# Changing a minibinder against a Streptococcus DNA processing protein A

The starting design is a 78-residue minibinder that lays its fourth strand along a strand of the target and rests a helix beside the pair. The target is a DNA processing protein A sterile alpha motif domain-containing protein from Streptococcus.

Target sequence: MDNFDIYKLKTAGLTNQQVINVLEYAEIREKELSVKDMAVVSECRNPALFIEKYLQLDDDLLRQEFEKFPSFSILEDVYPWDLSEIYNPPVLLFIKVIWIC

Starting design: MSFTINLGKNRLEIEIERENGTIEIALRSPKMKIEIRAFDDDALSLVLAMVYLAGELIGLSPSESRELRRALERAINQ

Structure prediction before any mutation:
């Protein structure tokens, strides 16, 4: 799974912890997960609603929004600052710095 | 929403927008613009990230960082 996969899961309504549950399971399995597998592993309260939202996502439109900003996720070793000091750390952030001459 | 805050010699322009379940904070100084975005459930973490980035990249004192944090927290809670 990559940062865009995280973006889709959050867009479909999963909390940060629910996304972490999916990511940990995907790491163990070494396989692509079905939306049904993700619903179960996430432990979300309404799996049917999550599945419906996820399947209704328009990947092309989401990709366009996702690609507007560089993203950083909990998957990456180069996260620019230590989030372990805040409760409920985000699984995905978008950061863009523009220098002004 | 937008506003300006003066932190010592730094005049910073802040813009906060919410759209499609996400929140975006833009901070502009004379030397740079920092734009960050997260999902709405990460709004406080987004504030903390902006305070950290501004402190590191612009060079805010601890008191200036606390003032920025308070202003951003008030803005996201409106």
């Amino acid at each position: 799974m990559d940062n865009f996969d995280i973006y889709k899961l959050k867009t479909a309504g999963l909390t940060n912890q629910q996304v972490i549950n999916v990511l940990e399971y995907a790491e163990i399995r070494e396989k692509e997960l079905s939306v049904k597998d993700m619903a179960v592993v996430s432990e979300c309260r309404n799996p049917a609603l999550f599945i419906e939202k996820y399947l209704q996502l328009d990947d092309d439109l989401l990709r366009q929004e996702f690609e507007k900003f560089p993203s950083f996720s909990i998957l990456e070793d180069v996260y620019p600052w230590d989030l372990s000091e805040i409760y409920n750390p985000p699984v995905l952030l978008f950061i863009k710095v523009i220098w002004i001459c | 929403m937008s506003f300006t805050i003066n932190l010592g010699k730094n005049r910073l322009e802040i813009e906060i927008e919410r759209e499609n379940g996400t929140i975006e904070i833009a901070l502009r100084s004379p030397k740079m613009k920092i734009e960050i975005r997260a999902f709405d459930d990460d709004a406080l973490s987004l504030v903390l990230a902006m305070v950290y980035l501004a402190g590191e990249l612009i060079g805010l004192s601890p008191s200036e960082s606390r003032e920025l944090r308070r202003a951003l927290e008030r803005a996201i809670n409106q």

All structures and binding changes here come from computation on predicted interfaces, and none is measured.

Binder K31, K33, E35 and R37 make backbone hydrogen bonds to target I100, I98, K96 and F94, respectively. Between them, binder M32, I34 and I36 lie against target W99, V97 and I95. Further along, binder F39 meets target Y7, K10 and T11, while binder D41 and D42 reach target K10 and N16. From the helix, binder S45, Y52, L53 and L57 contact target P90, W81, I95 and V97.

Each round changes the baseline, the best design up to that point.

## Round 1: R37P and S45P

With R to P at position 37 and S to P at position 45, the binder is predicted to bind far less tightly than the baseline. No reliable pose emerges. Binder R37 normally pairs with the backbone of target F94, and binder S45 sits in the helix against target P90. Proline lacks a backbone NH and distorts both strands and helices, so either change could be responsible. Neither is kept.

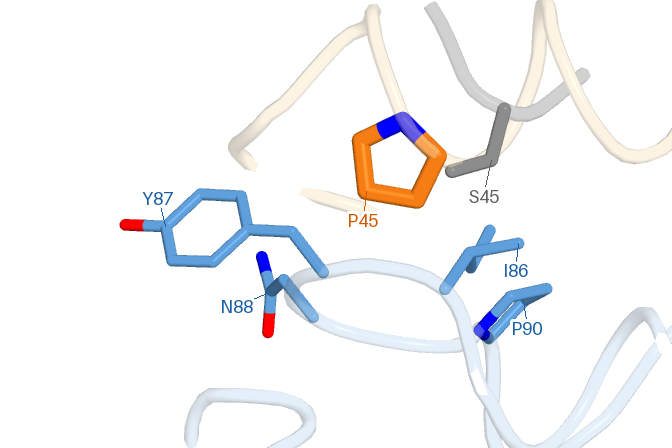
S45P near target I86, Y87, N88 and P90, with the old side chain gray, the new one orange and the target's residues blue. These views use one predicted model apiece and draw its polar contacts as dashes; the description keeps to bonds found in a majority of the models.

## Round 2: I36V and F39L

For I to V at position 36 with F to L at position 39, the predicted change in binding is a decrease. Binder V36 still meets target I95. Binder L39 holds target K10 but loses Y7 and T11, and binder Y52 leaves target W81. Both new side chains are smaller and may fill the interface less well, though their effects cannot be separated. The baseline stays.

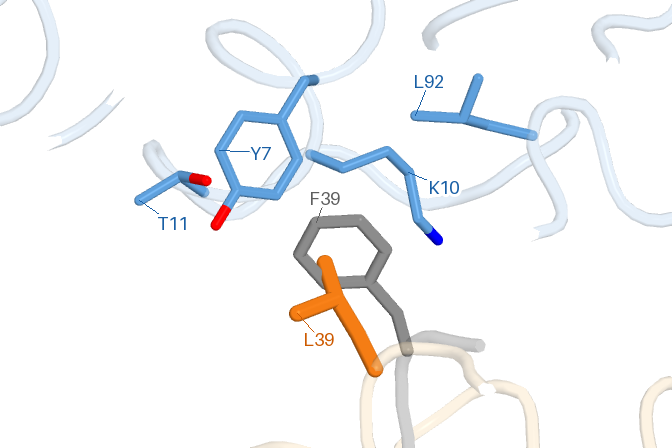
F39L beside target Y7, K10, T11 and L92.

## Round 3: E24M

E to M at position 24 probably leaves the modelled binding about as tight as before. Binder E24, on the third strand, only grazes target F69, and methionine finds no lasting contact. The position seems too peripheral for a hydrophobic side chain to help, and E24 remains.

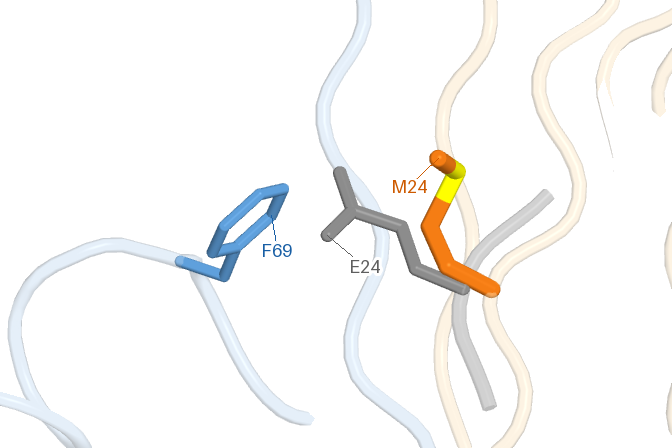
E24M and target F69.

## Round 4: I34V and I36P

Under I to V at position 34 and I to P at position 36, the interface is expected to become far weaker. The isoleucines lie against target V97 and I95 in the baseline, but the variant cannot be placed with confidence. A proline in the middle of the pairing strand is the likelier cause, although the valine is not tested alone. Both are dropped.

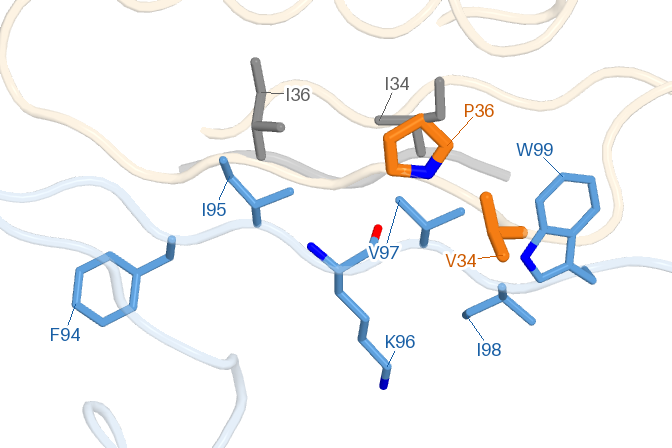
I34V and I36P laid onto the earlier design's pose, along target F94 to W99.

## Round 5: R28A and E35L

R to A at position 28 with E to L at position 35 renders the binder neither more nor less potent in the prediction. Binder position 28 gives up target I100. Binder L35 keeps the backbone bond to target K96 and the contact with F69, and adds I98. Binder A49 and Y52 also pick up target L83 and D82. Gains and losses may cancel, and the baseline is unchanged.

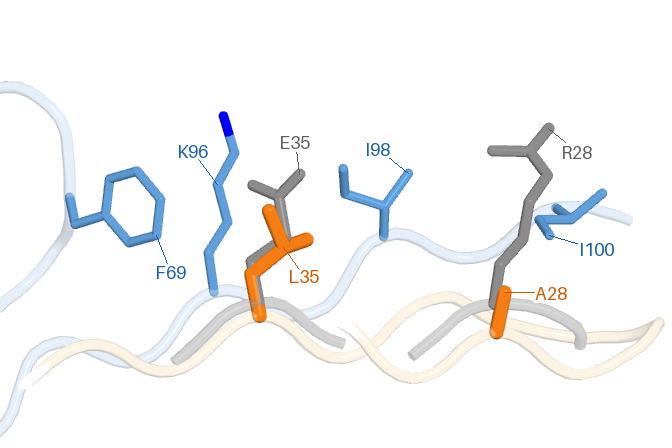
E35L and R28A with target F69, K96, I98 and I100.

## Round 6: R37K and S45G

The variant with R to K at position 37 and S to G at position 45 may well bind more tightly, according to the model. Binder K37 keeps the backbone bond and packing with target F94 and also reaches F69, plausibly laying its flexible carbon chain against both rings. Where binder S45 pressed on target P90, glycine only brushes L83, I86 and P90, which may let the helix settle closer. Neither change can take sole credit, and both enter the baseline.

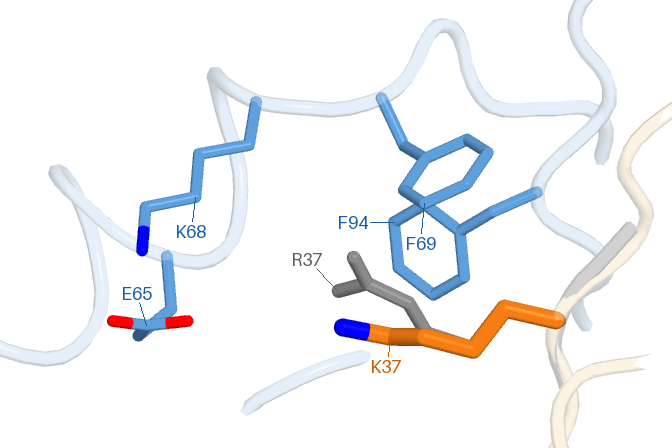
R37K among target E65, K68, F69 and F94.

## Round 7: E24I and D41R

E to I at position 24 and D to R at position 41 give a computed decrease in binding. Binder position 24 loses target F69, and binder Y52 loses target W81. The salt bridge from binder D41 to target K10 gives way to hydrogen bonds with the backbone of target K10 and L14. These put the arginine's positive charge close to that lysine, and repulsion may outweigh the new bonds. The pair is discarded.

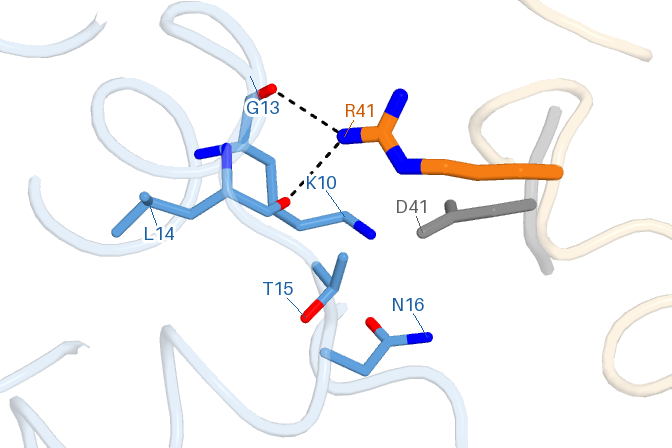
D41R near target K10, G13, L14, T15 and N16.

## Round 8: D42M and A49V

D to M at position 42 with A to V at position 49 probably leaves the binder much weaker in predicted affinity. Binder M42 spreads over target K10, N16, P90, V91 and L92, but cannot make the aspartate's salt bridge to K10 or hydrogen bond to N16. Binder V49 firms up a faint contact with target L93.

Elsewhere, binder D41 gains backbone hydrogen bonds with target N16 and N88, while binder K37 loses target F69 and binder Y52 loses target P80 and W81. This suggests a shifted fit that the added packing does not repay. Neither change is kept.

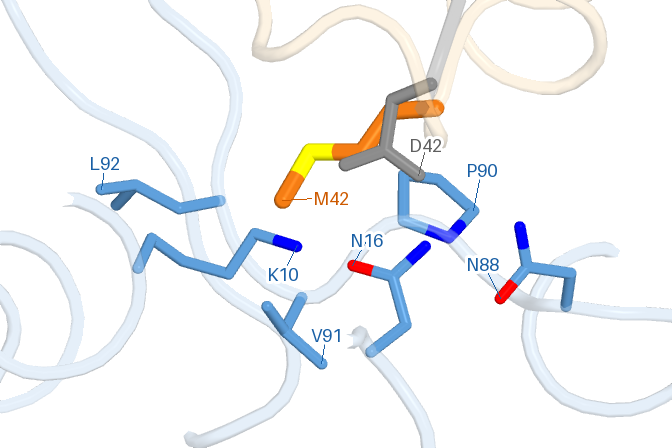
D42M among target K10, N16, N88, P90, V91 and L92.

## Round 9: P30R and A49M

Under P to R at position 30 and A to M at position 49, the modelled interface becomes stronger. Binder position 30 skims target I100 either way. Binder A49 hardly reaches target L93, whereas methionine extends to F72, P80, L93 and I95, though binder Y52 loses target W81. Filling this hydrophobic pocket with a long, flexible side chain is the likely source of the gain, but it is not isolated. Both changes join the baseline.

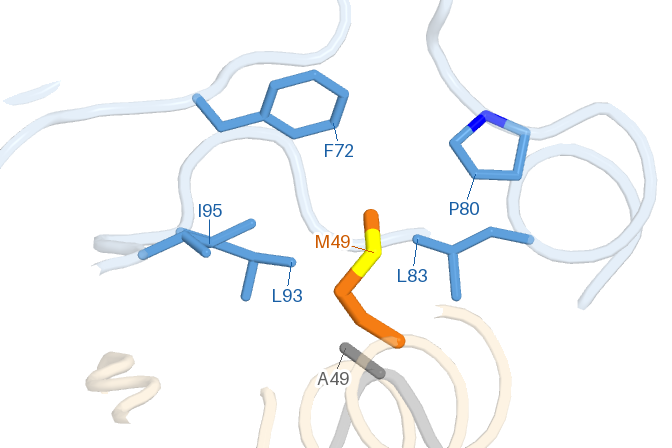
A49M with target F72, P80, L83, L93 and I95.

## Round 10: E24M and E35W

E to M at position 24 with E to W at position 35 renders the binder less potent in the prediction. Binder M24 again has no stable partner. Binder W35 keeps the backbone bond to target K96 and covers F69, F94 and K96, while binder K37 loses target F69. Since the methionine was neutral in round 3, the bulky tryptophan is the stronger suspect, perhaps crowding its neighbour. The baseline stays.

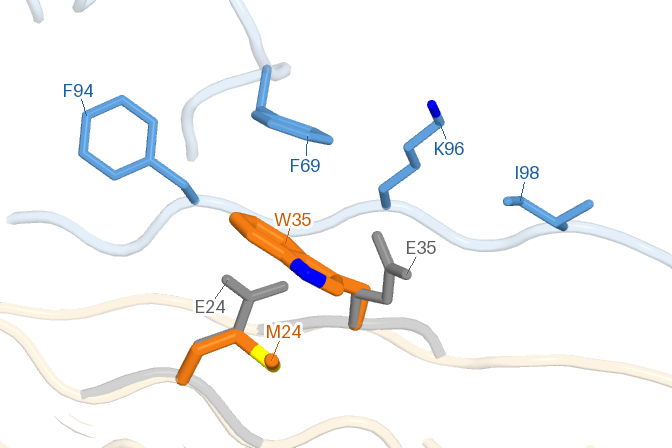
E35W and E24M with target F69, F94, K96 and I98.

## Round 11: R28Q and D42N

With R to Q at position 28 and D to N at position 42, the modelled binder may well hold the target less tightly. Binder Q28 still meets target I100. Binder N42 abandons target K10, N16 and P90 for the backbone of Y87 and N88. Binder D41 bonds to target N16 and N88, and binder I36 gains target L93, but binder K37 loses its packing against target F69 and F94. Removing the charge may rearrange the loop at the strand's expense. Both changes are dropped.

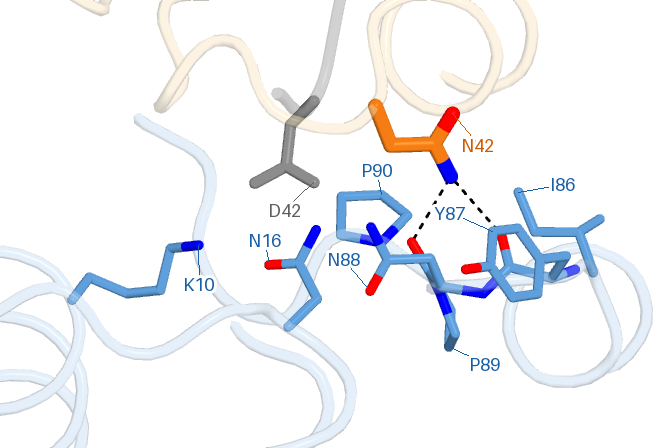
D42N near target K10, N16 and I86 to P90.

## Round 12: M32V

For M to V at position 32, the computed binding is essentially unchanged. Valine rests on target W99 as methionine does, and binder L57 now touches W99 too. A smaller hydrophobic residue seems sufficient here but offers no advantage, so M32 remains.

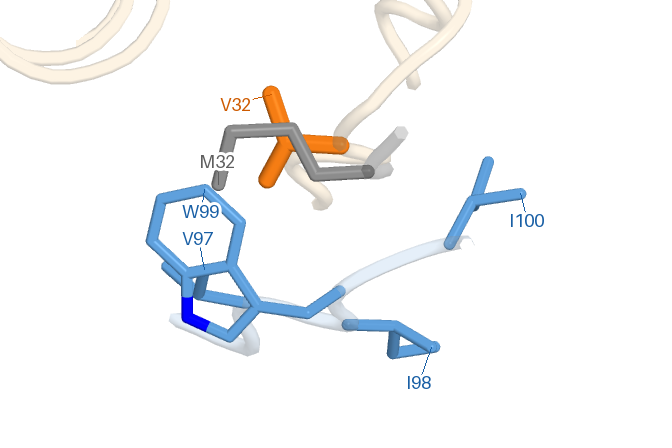
M32V beside target V97, I98, W99 and I100.

## Round 13: E35D and K37L

E to D at position 35 with K to L at position 37 probably leaves predicted binding just as tight. Binder D35 keeps the backbone bond to target K96 and touches F69. Binder L37 reproduces the lysine's packing on target F69 and F94 and its backbone bond to F94, suggesting that the carbon chain matters more than the charge. The baseline is retained.

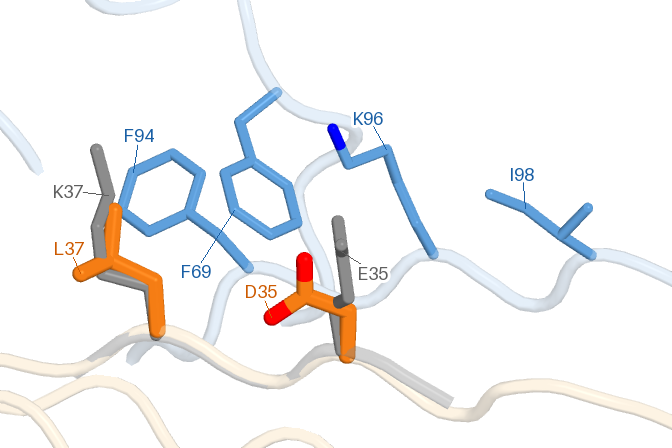
E35D and K37L with target F69, F94, K96 and I98.

## Round 14: F39Y

Under F to Y at position 39, the interface is predicted to become stronger. Tyrosine keeps target K10 but loses Y7 and T11, and binder D41 and D42 both lose their salt bridges to target K10. The contacts do not explain the gain, though the added hydroxyl may suit a partly exposed site. Leucine also lost target Y7 and T11 in round 2, so that loss alone does not decide the outcome. Y39 enters the baseline.

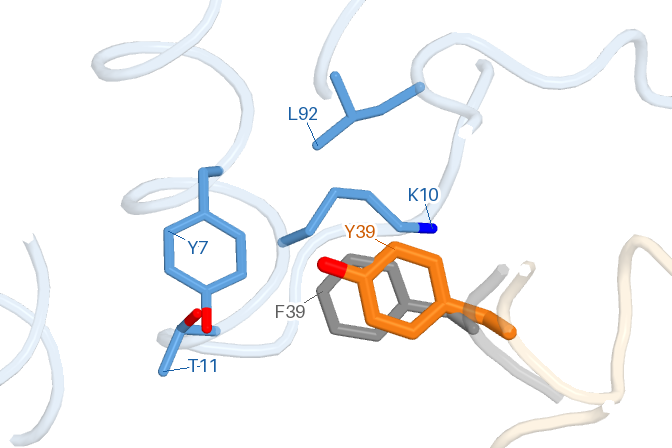
F39Y beside target Y7, K10, T11 and L92.

## Round 15: R30L and K37F

R to L at position 30 with K to F at position 37 renders the binder far less potent in the prediction, with no dependable pose. In the baseline, binder R30 only grazes target I100, while binder K37 lies against target F69 and F94 and bonds to the F94 backbone. A rigid ring may not fit where lysine and leucine do, but the loop change could also contribute. Neither is kept.

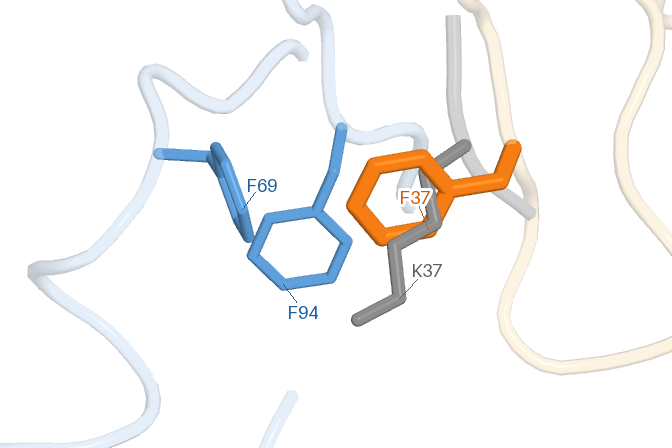
K37F with target F69 and F94.

## Round 16: E35Y

On its own, E to Y at position 35 may well leave the modelled affinity where it is. Tyrosine preserves the backbone bond to target K96 and adds packing on F69, K96 and I98, while binder M32 gains target V97. As with leucine in round 5, covering more of this surface brings no evident benefit. E35 remains.

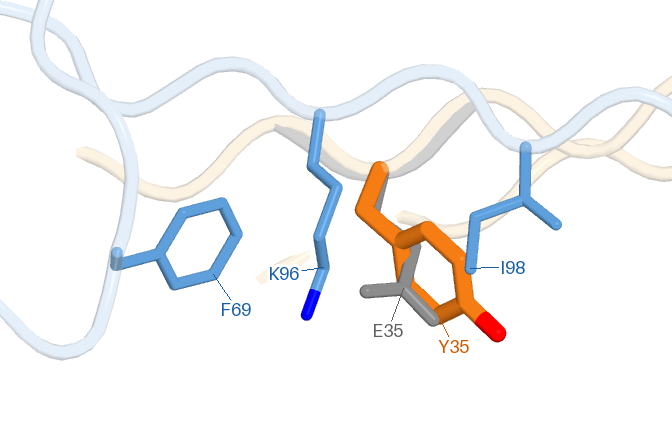
E35Y with target F69, K96 and I98.

## Round 17: I36V and M49V

I to V at position 36 and M to V at position 49 give a large predicted decrease in binding. Binder V36 keeps target I95. Binder V49 still touches target L83, L93 and I95 but falls short of F72 and P80, and binder Y52 also loses target P80. A partly emptied pocket is a plausible cause, although V36 also appeared in the weaker variant of round 2. The baseline stays.

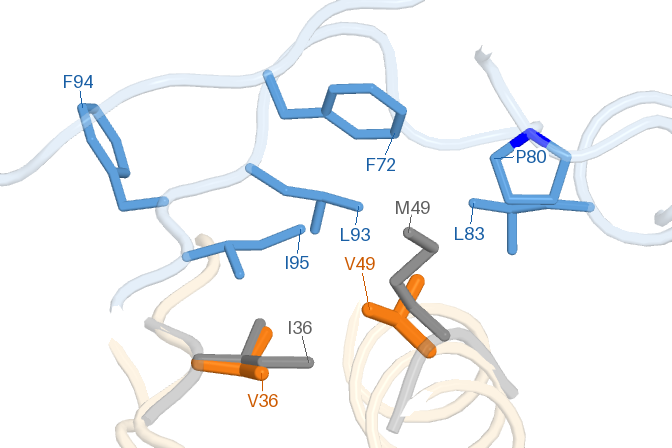
M49V and I36V with target F72, P80, L83, L93, F94 and I95.

## Round 18: D41Y and M49D

D to Y at position 41 with M to D at position 49 probably leaves binding far weaker, and the model finds no trustworthy pose. Binder D41 only brushes target N88 in the baseline, whereas binder M49 fills the pocket of target F72, P80, L83, L93 and I95. Burying a short, charged side chain there should be costly, making it the likelier cause. Both changes are discarded.

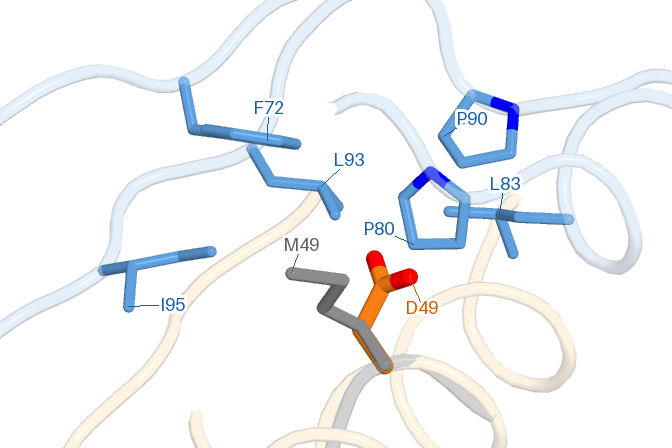
M49D laid onto the earlier design's pose, among target F72, P80, L83, P90, L93 and I95.

## Round 19: D42N and Y52K

Under D to N at position 42 and Y to K at position 52, the interface is expected to become much weaker. Binder N42 again leaves target N16 and P90 for Y87 and N88. Binder K52 keeps target P80 and forms a salt bridge with D82. Binder A38 gains target L93 and binder Y39 gains target Y7 and T11, but binder K37 loses target F69. The loop shift echoes round 11, and losing the tyrosine ring may add to the cost. Neither change is kept.

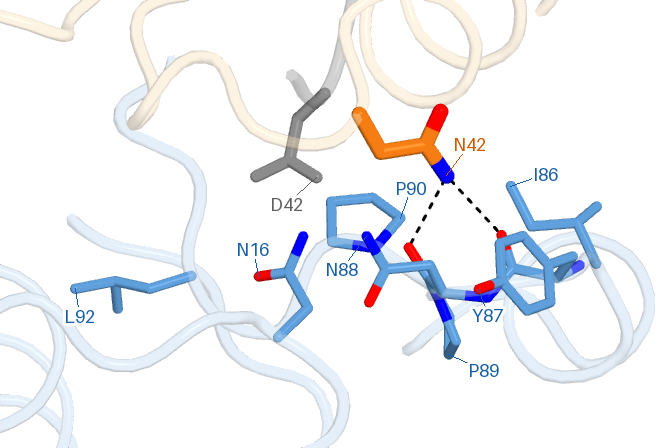
D42N near target N16, I86 to P90, and L92.

## The resulting design

The best design is the baseline from round 14, carrying R30, K37, Y39, G45 and M49. Its modelled interface is confident, and it is predicted to bind far more tightly than the start.

Final design: MSFTINLGKNRLEIEIERENGTIEIALRSRKMKIEIKAYDDDALGLVLMMVYLAGELIGLSPSESRELRRALERAINQ

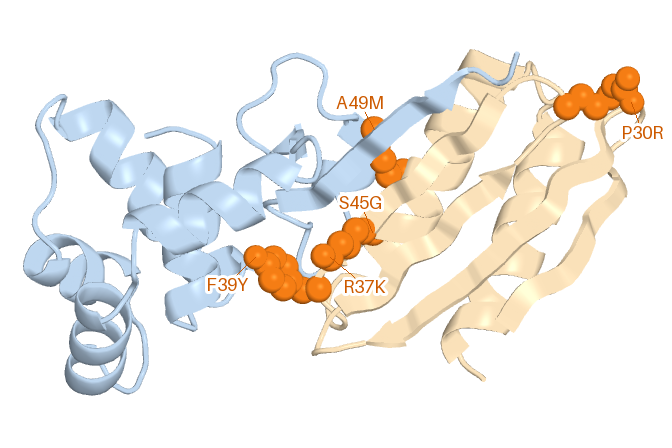
The whole final complex, with the target pale blue, the binder pale orange and the side chains that differ from the start as orange spheres.

## What this target wants

The predictions favor an unbroken binder strand, with positions 31, 33, 35 and 37 paired to the backbone of target I100, I98, K96 and F94. Hydrophobic residues at binder 32 and 36 cover target W99 and I95, with isoleucine the safer choice at 36. Lysine or leucine at binder 37 suits target F69 and F94, while extra contacts from 35 bring no gain.

On the helix, they favor a long, flexible hydrophobic residue at binder 49, with methionine reaching target F72, P80, L83, L93 and I95. Binder L48, Y52, L53 and L57 extend that nonpolar face, and glycine at 45 fits alongside. Tyrosine is preferred at binder 39, against target K10. Aspartate is preferred at binder 42, bonded to target N16, even without a salt bridge to K10.

Judging from paired changes, the predictions argue against proline in the pairing strand or helix, valine or aspartate at binder 49, tryptophan at 35, phenylalanine at 37, lysine at 52, replacing D42, and a positive charge at 41 beside target K10.